Side chain swaps in a nanobody against a halobacterial output domain

The starting design is a 120-residue nanobody that sets all three binding loops, CDR1 to CDR3, against a Halobacterial output domain-containing protein from Natrialbaceae. Every structure and outcome here is a computed prediction, and nothing has been measured.

Target sequence: MNTEHLEYEWSETPPSIAIIEAIASLENCPSTELGPTHGIVLSDTIDPEALDRLVTTGESVSVAFSVGEYDVKLTEKMLLVRDT

Starting nanobody: EVQLVESGGRLVRTGGSLRLSCAASGLTVEYSVMSWFRQAPGKEREVVADITGDSGRTWHADFVKGRFTISRDNAKNTVYLQMNSLKPEDTAVYYCAKKISPSSTGASHWGQGTQVTVSS

This is the structural model for those sequences.
Amino acid sequence: MNTEHLEYEWSETPPSIAIIEAIASLENCPSTELGPTHGIVLSDTIDPEALDRLVTTGESVSVAFSVGEYDVKLTEKMLLVRDT
Amino acid sequence: EVQLVESGGRLVRTGGSLRLSCAASGLTVEYSVMSWFRQAPGKEREVVADITGDSGRTWHADFVKGRFTISRDNAKNTVYLQMNSLKPEDTAVYYCAKKISPSSTGASHWGQGTQVTVSS
Repeated sequence: MNTEHLEYEWSETPPSIAIIEAIASLENCPSTELGPTHGIVLSDTIDPEALDRLVTTGESVSVAFSVGEYDVKLTEKMLLVRDT
Repeated sequence: EVQLVESGGRLVRTGGSLRLSCAASGLTVEYSVMSWFRQAPGKEREVVADITGDSGRTWHADFVKGRFTISRDNAKNTVYLQMNSLKPEDTAVYYCAKKISPSSTGASHWGQGTQVTVSS
């Protein structure tokens, strides 16, 4: 089971970008290959712009969802990505 | 405000050893993707090693594998690069950085750099 706990300043890094890059790292591939090669497309699961706006503007917001085989949780300053 | 302060760079002879330190503030090293980069004169900056998240997973570039080891002390919020079996081609400015992600080649924050010079 592979897990990443990463701290971000959401005003500096969009949550959608952080998620994609963390998953790409766990897959050992470039983020551009997640869709074509691994079938992992964030926008198939959640609207990335809405996610980014929600998490960046809300200081007490917590969001959890799954994309592909990964569970994703975002909090005020943290990204958790876990391979199920 | 994120600040990364490298130290430990100096002149060493071929075959020598050196440990670089990077004291961090404004971020938590344990929950960050921390990296060492280097830039030799006339060359592009290149990633040397990463240490990632609370897992502490590490990665080392092939050109330093077996010679350099990235590590950290989370209680001191400090990242290290142990450099052994140094060669003249290791001469460069070494930078501590916070990367955007483990797969990224880019960094969101950079230190000022510390010069390492390896003489014949």

CDR1 and CDR2 meet a target strand. Thr28 and Tyr31 hydrogen bond to target Glu7, Asp54 to target His5 and Ser55 to target Glu4, which also forms a salt bridge with Arg57. In CDR3, the Ile100 backbone bonds to target Tyr8, while Ser101, Pro102 and Ser103 face a helix carrying target Glu21 and Ser25. Throughout, residues not marked as the target's belong to the nanobody.

Trial 1. What do K98R and I100L do together? Lys98 only grazes target Glu7, and Ile100 bonds through its backbone to target Tyr8.

Result: The variant ranks about level with the start, and neither swap is kept. Arg98 stays peripheral, the Leu100 backbone bonds to target Thr13, and CDR3 gains contacts with target Glu21. Losses elsewhere, including the Arg57 salt bridge, may offset these gains.

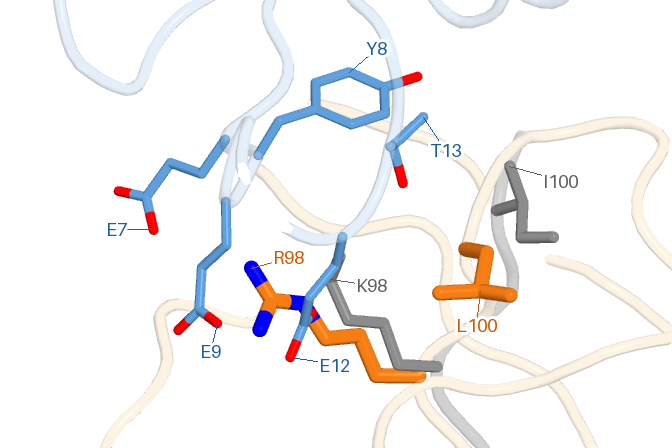
K98R and I100L, with old side chains in gray, new ones in orange, and target Glu7, Tyr8, Glu9, Glu12 and Thr13 in blue. Throughout, dashed lines are the polar contacts of just the one model drawn; the text goes by what most predictions agree on, which may be fewer bonds.

Trial 2. How does CDR3 respond to I100R and P102R? Ile100 has its backbone bond to target Tyr8, and Pro102 rests on target Ser25.

Result: It ranks worse than the start, with no reliable placement on the target. Two long, charged side chains may be hard to fit, and losing proline may loosen the loop.

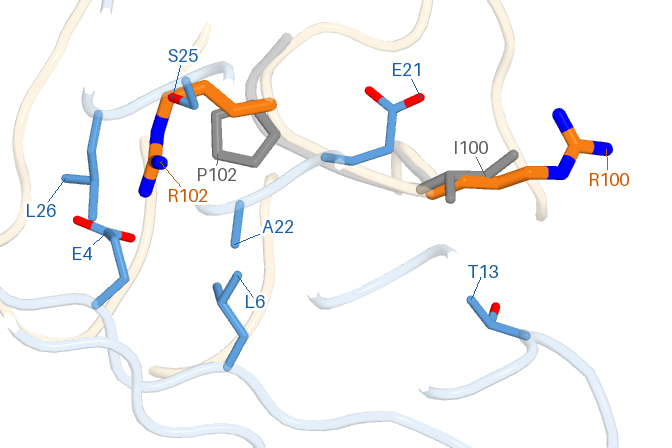
I100R and P102R laid onto the earlier pose, near target Thr13, Glu21 and Ser25.

Trial 3. What happens with Y31E? Tyr31 lies against target His5, Leu6, Glu7 and Met78, and pairs backbone to backbone with that glutamate.

Result: This swap ranks worse, and the nanobody's position becomes uncertain. Glutamate probably cannot replace the ring's broad packing surface, and it brings a like charge close to target Glu7.

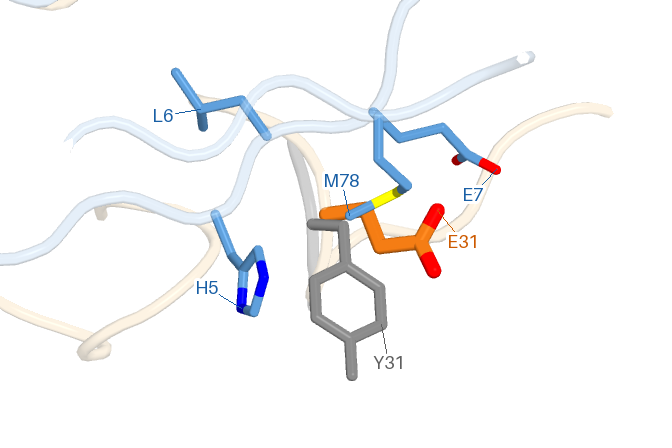
Y31E laid onto the earlier pose, beside target His5, Leu6, Glu7 and Met78.

Trial 4. What does G53W do where glycine makes only faint contact with target Glu4, His5 and Leu6?

Result: The design ranks worse and finds no dependable pose. Faint contact need not mean spare room, and tryptophan may be too large so near the strand.

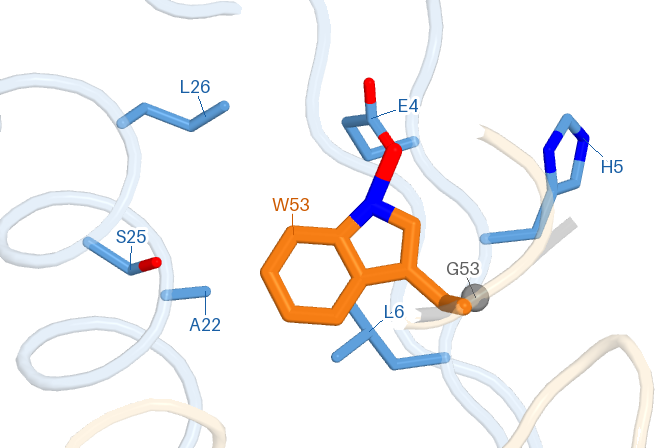
G53W among target Glu4, His5, Leu6, Ala22, Ser25 and Leu26.

Trial 5. What follows from D54S with S103Y? Asp54 touches and hydrogen bonds to target His5, while Ser103 bonds to target Glu21.

Result: The pair ranks better and gives the best design so far. Ser54 bonds to the backbone of target His5 through both its hydroxyl and its own backbone, which also bonds to target Glu4. Tyr103 covers target Asn28, Cys29 and Pro30, bonding to the backbone there. Arg57 trades its salt bridge for a hydrogen bond to target Asn28. Closer strand pairing, the ring's added surface or both could account for the gain.

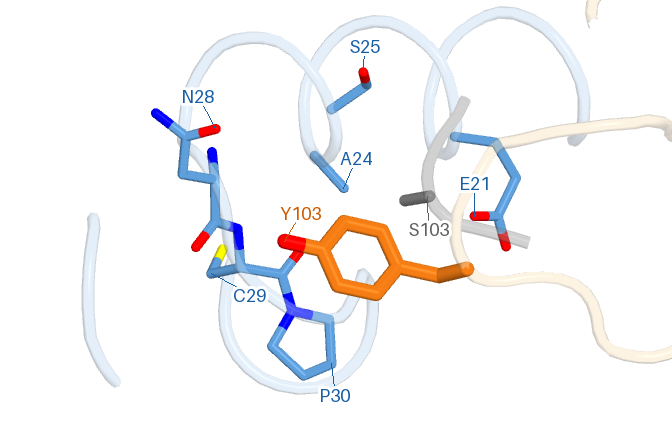
S103Y with target Glu21, Asn28, Cys29 and Pro30.

Trial 6. How do S32L and P102Y fare? Ser32 just brushes target Leu6, and Pro102 sits against target Ser25.

Result: They rank far worse, leaving no trustworthy pose. Both swaps add bulk that may crowd the interface, and CDR3 may also miss proline's rigidity.

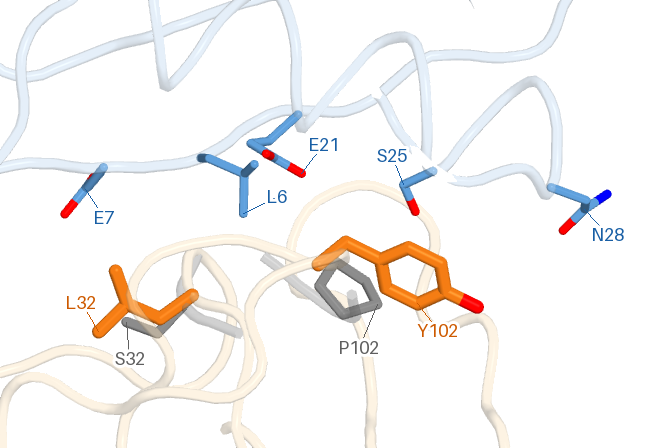
S32L and P102Y laid onto the earlier pose, near target Leu6, Glu7, Glu21 and Ser25.

Trial 7. What comes of Y31Q and Y103H? Tyr31 lies along target His5 to Glu7, and Tyr103 along target Asn28 to Pro30.

Result: The variant ranks far worse and cannot be placed with confidence. Losing the Tyr31 ring is a plausible cause, given trial 3, though the histidine may contribute.

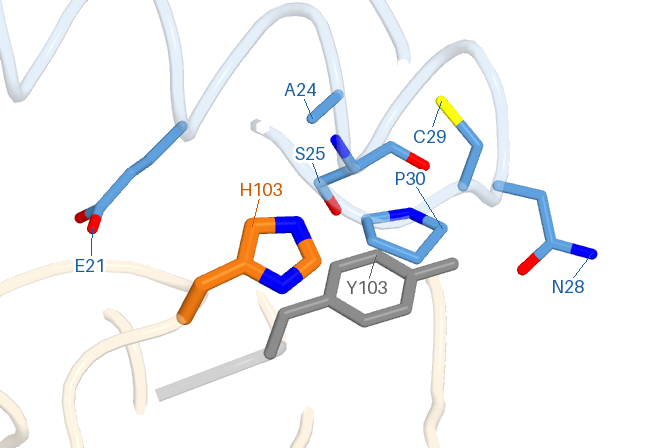
Y103H near target Glu21, Asn28, Cys29 and Pro30.

Trial 8. What is the effect of S54V with R57G? Ser54 hydrogen bonds to target Glu4 and His5, and Arg57 to target Asn28.

Result: This combination ranks far worse, with its placement unresolved. Valine has no hydroxyl to offer the strand and glycine has no side chain to reach the target, so either could be responsible.

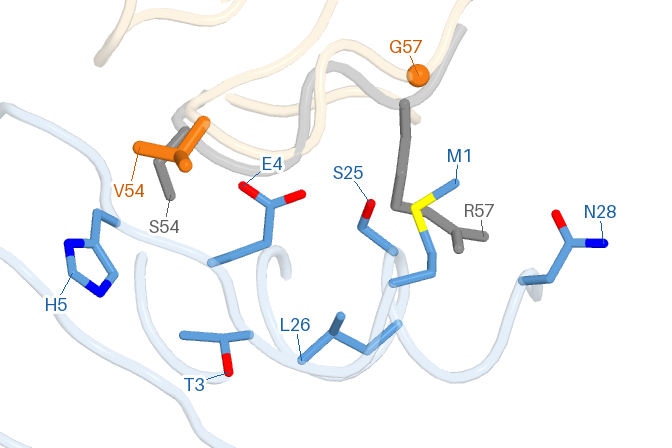
S54V and R57G with target Glu4, His5, Leu26 and Asn28.

Trial 9. What does T52R do alone? Thr52 scarcely reaches target Glu4 and Ser25.

Result: It ranks worse. Arg52 makes only glancing contacts, Arg57 gains contact with target Leu26, and Ile100 loses its bond to target Tyr8. One possibility is that two nearby arginines crowd or repel each other.

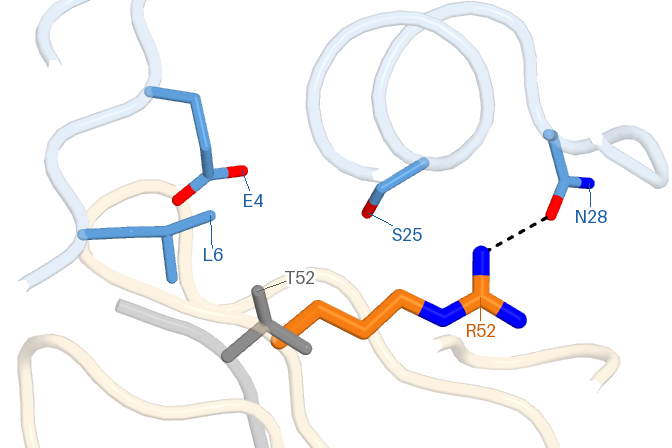
T52R near target Glu4, Leu6, Ser25 and Asn28.

Trial 10. Where do R57H and H109L leave the design? Arg57 bonds to target Asn28, while His109 only skims target Glu12.

Result: The design ranks far worse, and no clear pose emerges. Histidine may fit poorly at position 57, but its effect cannot be separated from that of Leu109.

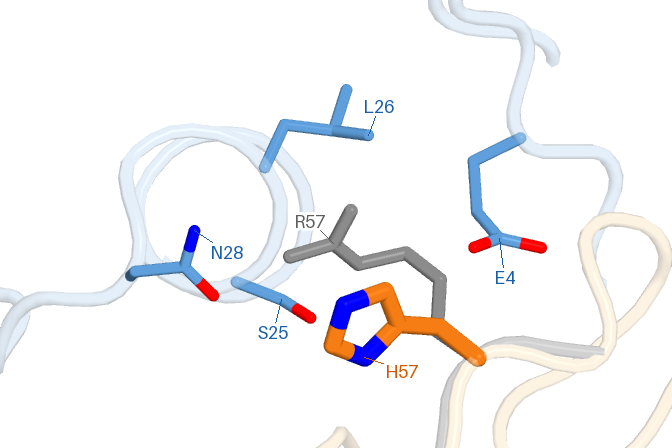
R57H laid onto the earlier pose, near target Glu4, Ser25, Leu26 and Asn28.

Trial 11. What about Y31V with S55G? Tyr31 covers target His5 to Glu7, and Ser55 bonds to target Glu4 through both backbone and side chain.

Result: These swaps rank far worse and yield no reliable pose. They remove a ring and a hydroxyl that meet the same strand, which probably undermines that side of the interface.

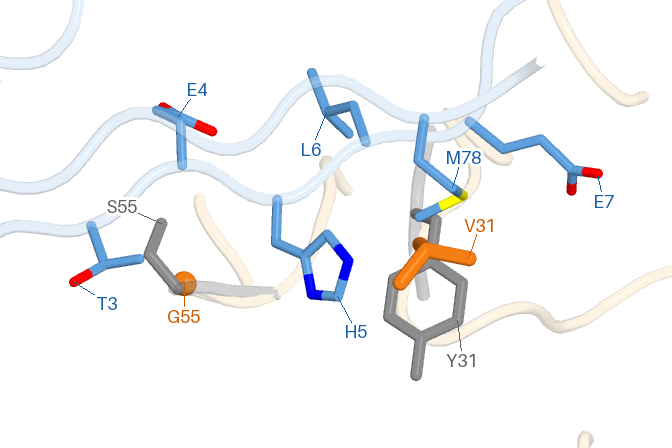
Y31V and S55G along target Thr3 to Glu7, with target Met78.

Trial 12. How do I100L and Y103S compare with the best design so far, still that of trial 5? The Ile100 backbone bonds to target Tyr8, and Tyr103 lies on target Asn28 to Pro30.

Result: The variant ranks better, and both swaps are carried forward. The Leu100 backbone bonds to target Thr13 and Ser103 to target Glu21. Pro102 now rests on that glutamate, and Thr52 on target Leu6. Leucine branches farther from the backbone than isoleucine and may let CDR3 settle differently, although neither swap is tested alone here.

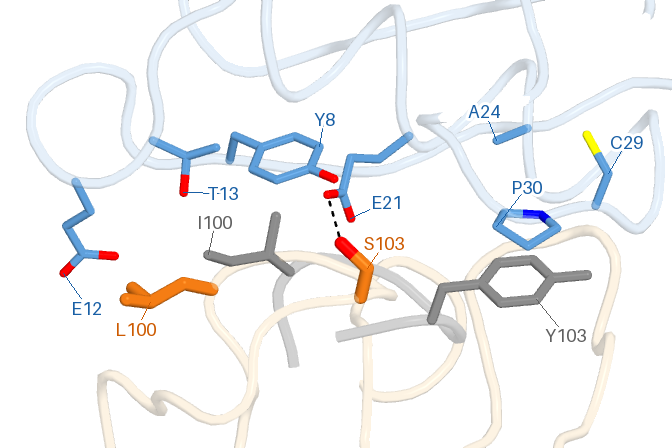
I100L and Y103S with target Tyr8, Thr13, Glu21 and Pro30.

Trial 13. What happens with Y31R and L100I? Tyr31 still lies along target His5 to Glu7, and Leu100 has its backbone bond to target Thr13.

Result: Together they rank far worse. Arg31 keeps the backbone pairing but loses target Leu6, which Val33 now touches. Ile100 makes little contact, and the Ser103 backbone lets go of target Glu21. The cost may be shared between the two loops.

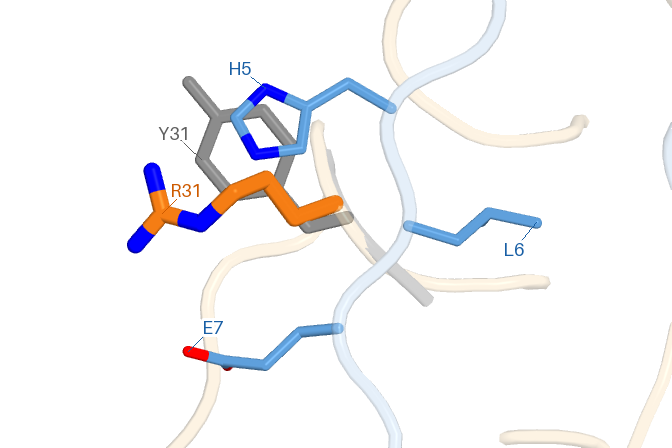
Y31R against target His5, Leu6 and Glu7.

Trial 14. What does T52R do alongside R57I? At this point Thr52 rests on target Leu6, and Arg57 on target Ser25.

Result: This pair ranks better and is kept. Arg52 hydrogen bonds to target Ser25 and Ile57 nestles against target Ser25 and Leu26, though Ser101 loses its bond to target Glu21. The contrast with trial 9 suggests that Arg52 is accommodated once its neighbour is compact and nonpolar, but CDR3 has also changed since then.

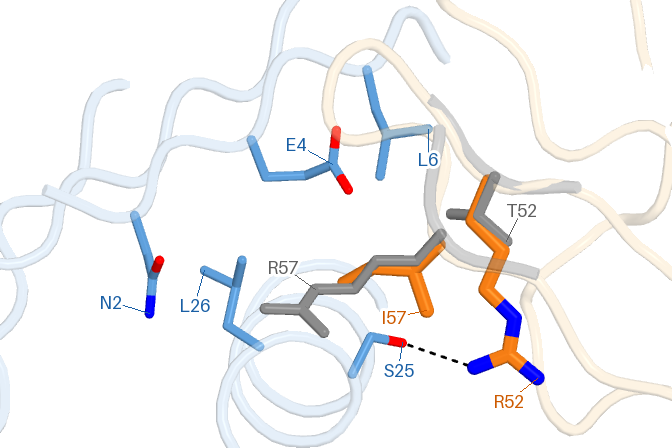
T52R and R57I with target Glu4, Leu6, Ser25 and Leu26.

Trial 15. How does P102R fare by itself, with Pro102 now lying against target Glu21?

Result: It ranks far worse, even though Arg102 hydrogen bonds to target Ser25 and, through its backbone, to target Glu21. Ser54 loses a bond to target Glu4, and Ser101 its packing against target Glu21. Proline's restraint on the loop's shape probably matters more than the added bonds.

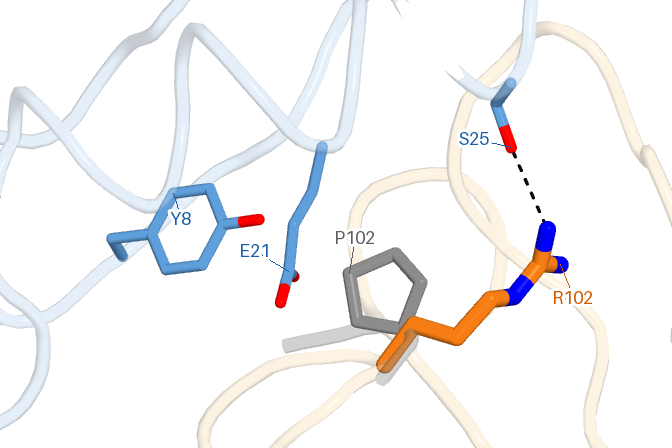
P102R near target Tyr8, Glu21 and Ser25.

Trial 16. What does S103Y do in the present setting? Ser103 bonds to target Glu21 through both backbone and hydroxyl.

Result: The design ranks better, so Tyr103 is carried forward. It keeps the backbone bond, lays its ring over target Glu21, Ala24 and Ser25, and bonds to the backbone of target Ala24, Ser25 and Cys29. Here the gain belongs to one swap, probably because tyrosine both covers the helix and reaches backbone groups at its end.

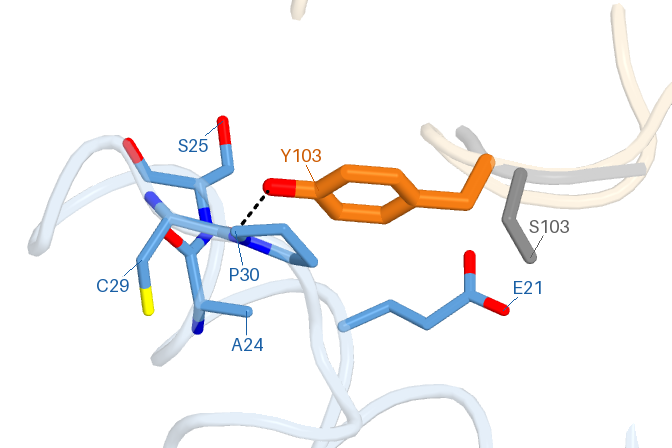
S103Y with target Glu21, Ala24, Ser25, Cys29 and Pro30.

Trial 17. What follows from L100I with Y103S? The Leu100 backbone bonds to target Thr13, and Tyr103 covers target Glu21, Ala24 and Ser25.

Result: The variant ranks far worse. Ile100 touches target Glu12 in place of the bond to target Thr13, Ser103 offers only a bond to target Glu21, and Ile57 slips off target Leu26. Trial 16 suggests that the missing ring explains part of the drop, and isoleucine may add to it.

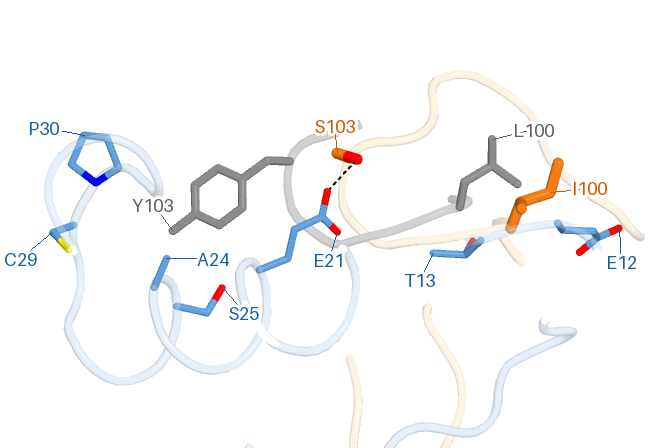
L100I and Y103S with target Glu12, Thr13, Glu21, Ala24 and Ser25.

Trial 18. How does CDR2 respond to S55H and I57Q? Ser55 hydrogen bonds to target Glu4, and Ile57 leans on target Leu26.

Result: With these swaps the design ranks far worse and has no dependable pose. Histidine may be too bulky for the serine's place, and polar glutamine may be a poorer partner for leucine.

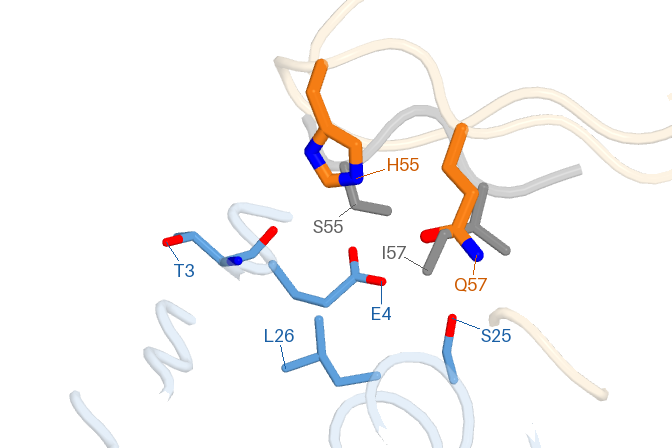
S55H and I57Q near target Thr3, Glu4, Ser25 and Leu26.

Trial 19. What do G53P and S54A do? Gly53 lightly touches target Glu4 to Leu6, while Ser54 bonds to target Glu4 and His5 through backbone and hydroxyl.

Result: They rank far worse, and the nanobody's placement is uncertain. Proline restricts the backbone and alanine lacks the hydroxyl, so either could disturb pairing with the strand.

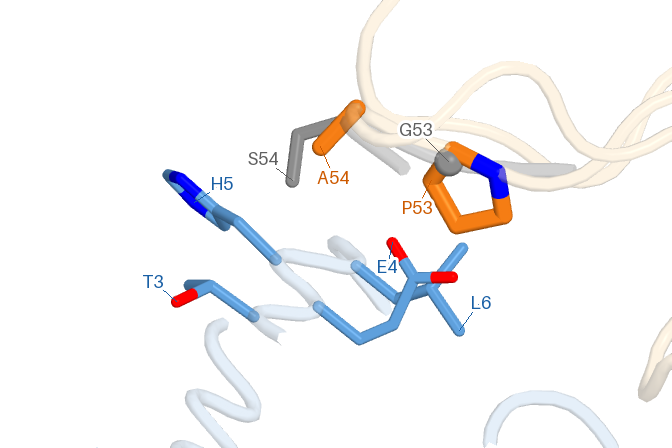
G53P and S54A laid onto the earlier pose, along target Thr3 to Leu6.

The best design overall is that of trial 16, carrying T52R, D54S, R57I, I100L and S103Y. It ranks far better than the start, and its interface is predicted with confidence.

Final nanobody: EVQLVESGGRLVRTGGSLRLSCAASGLTVEYSVMSWFRQAPGKEREVVADIRGSSGITWHADFVKGRFTISRDNAKNTVYLQMNSLKPEDTAVYYCAKKLSPYSTGASHWGQGTQVTVSS

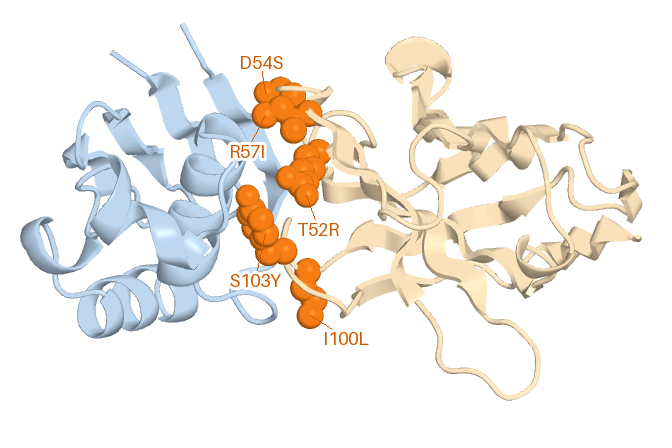
The final complex, with the target in pale blue, the nanobody in pale orange and side chains that differ from the start as orange spheres.

The predictions favor a binder that engages both the target's strand and its helix. Along the strand, they favor backbone pairing supported by an aromatic Tyr31 over target His5 and Glu7, with small hydroxyl side chains at 54 and 55 bonding to target Glu4. Val33 covers target Leu6, and position 53 appears best left as glycine.

At the helix, they favor a long hydrogen bond donor, Arg52, for target Ser25 when it is paired with nonpolar Ile57 against target Leu26. Ser101 and rigid Pro102 meet target Glu21, and Tyr103 supplies a ring and a hydroxyl for the helix end. Leu100, with its backbone bond to target Thr13, belongs to the favored combination, though its own share is never isolated.

The predictions argue against replacing Tyr31 or Pro102, putting a bulky or rigid residue at 53, giving up the serines at 54 and 55, or having arginine at both 52 and 57. Several of these cautions rest on paired swaps, and the clearest single cases are Y31E, G53W and P102R.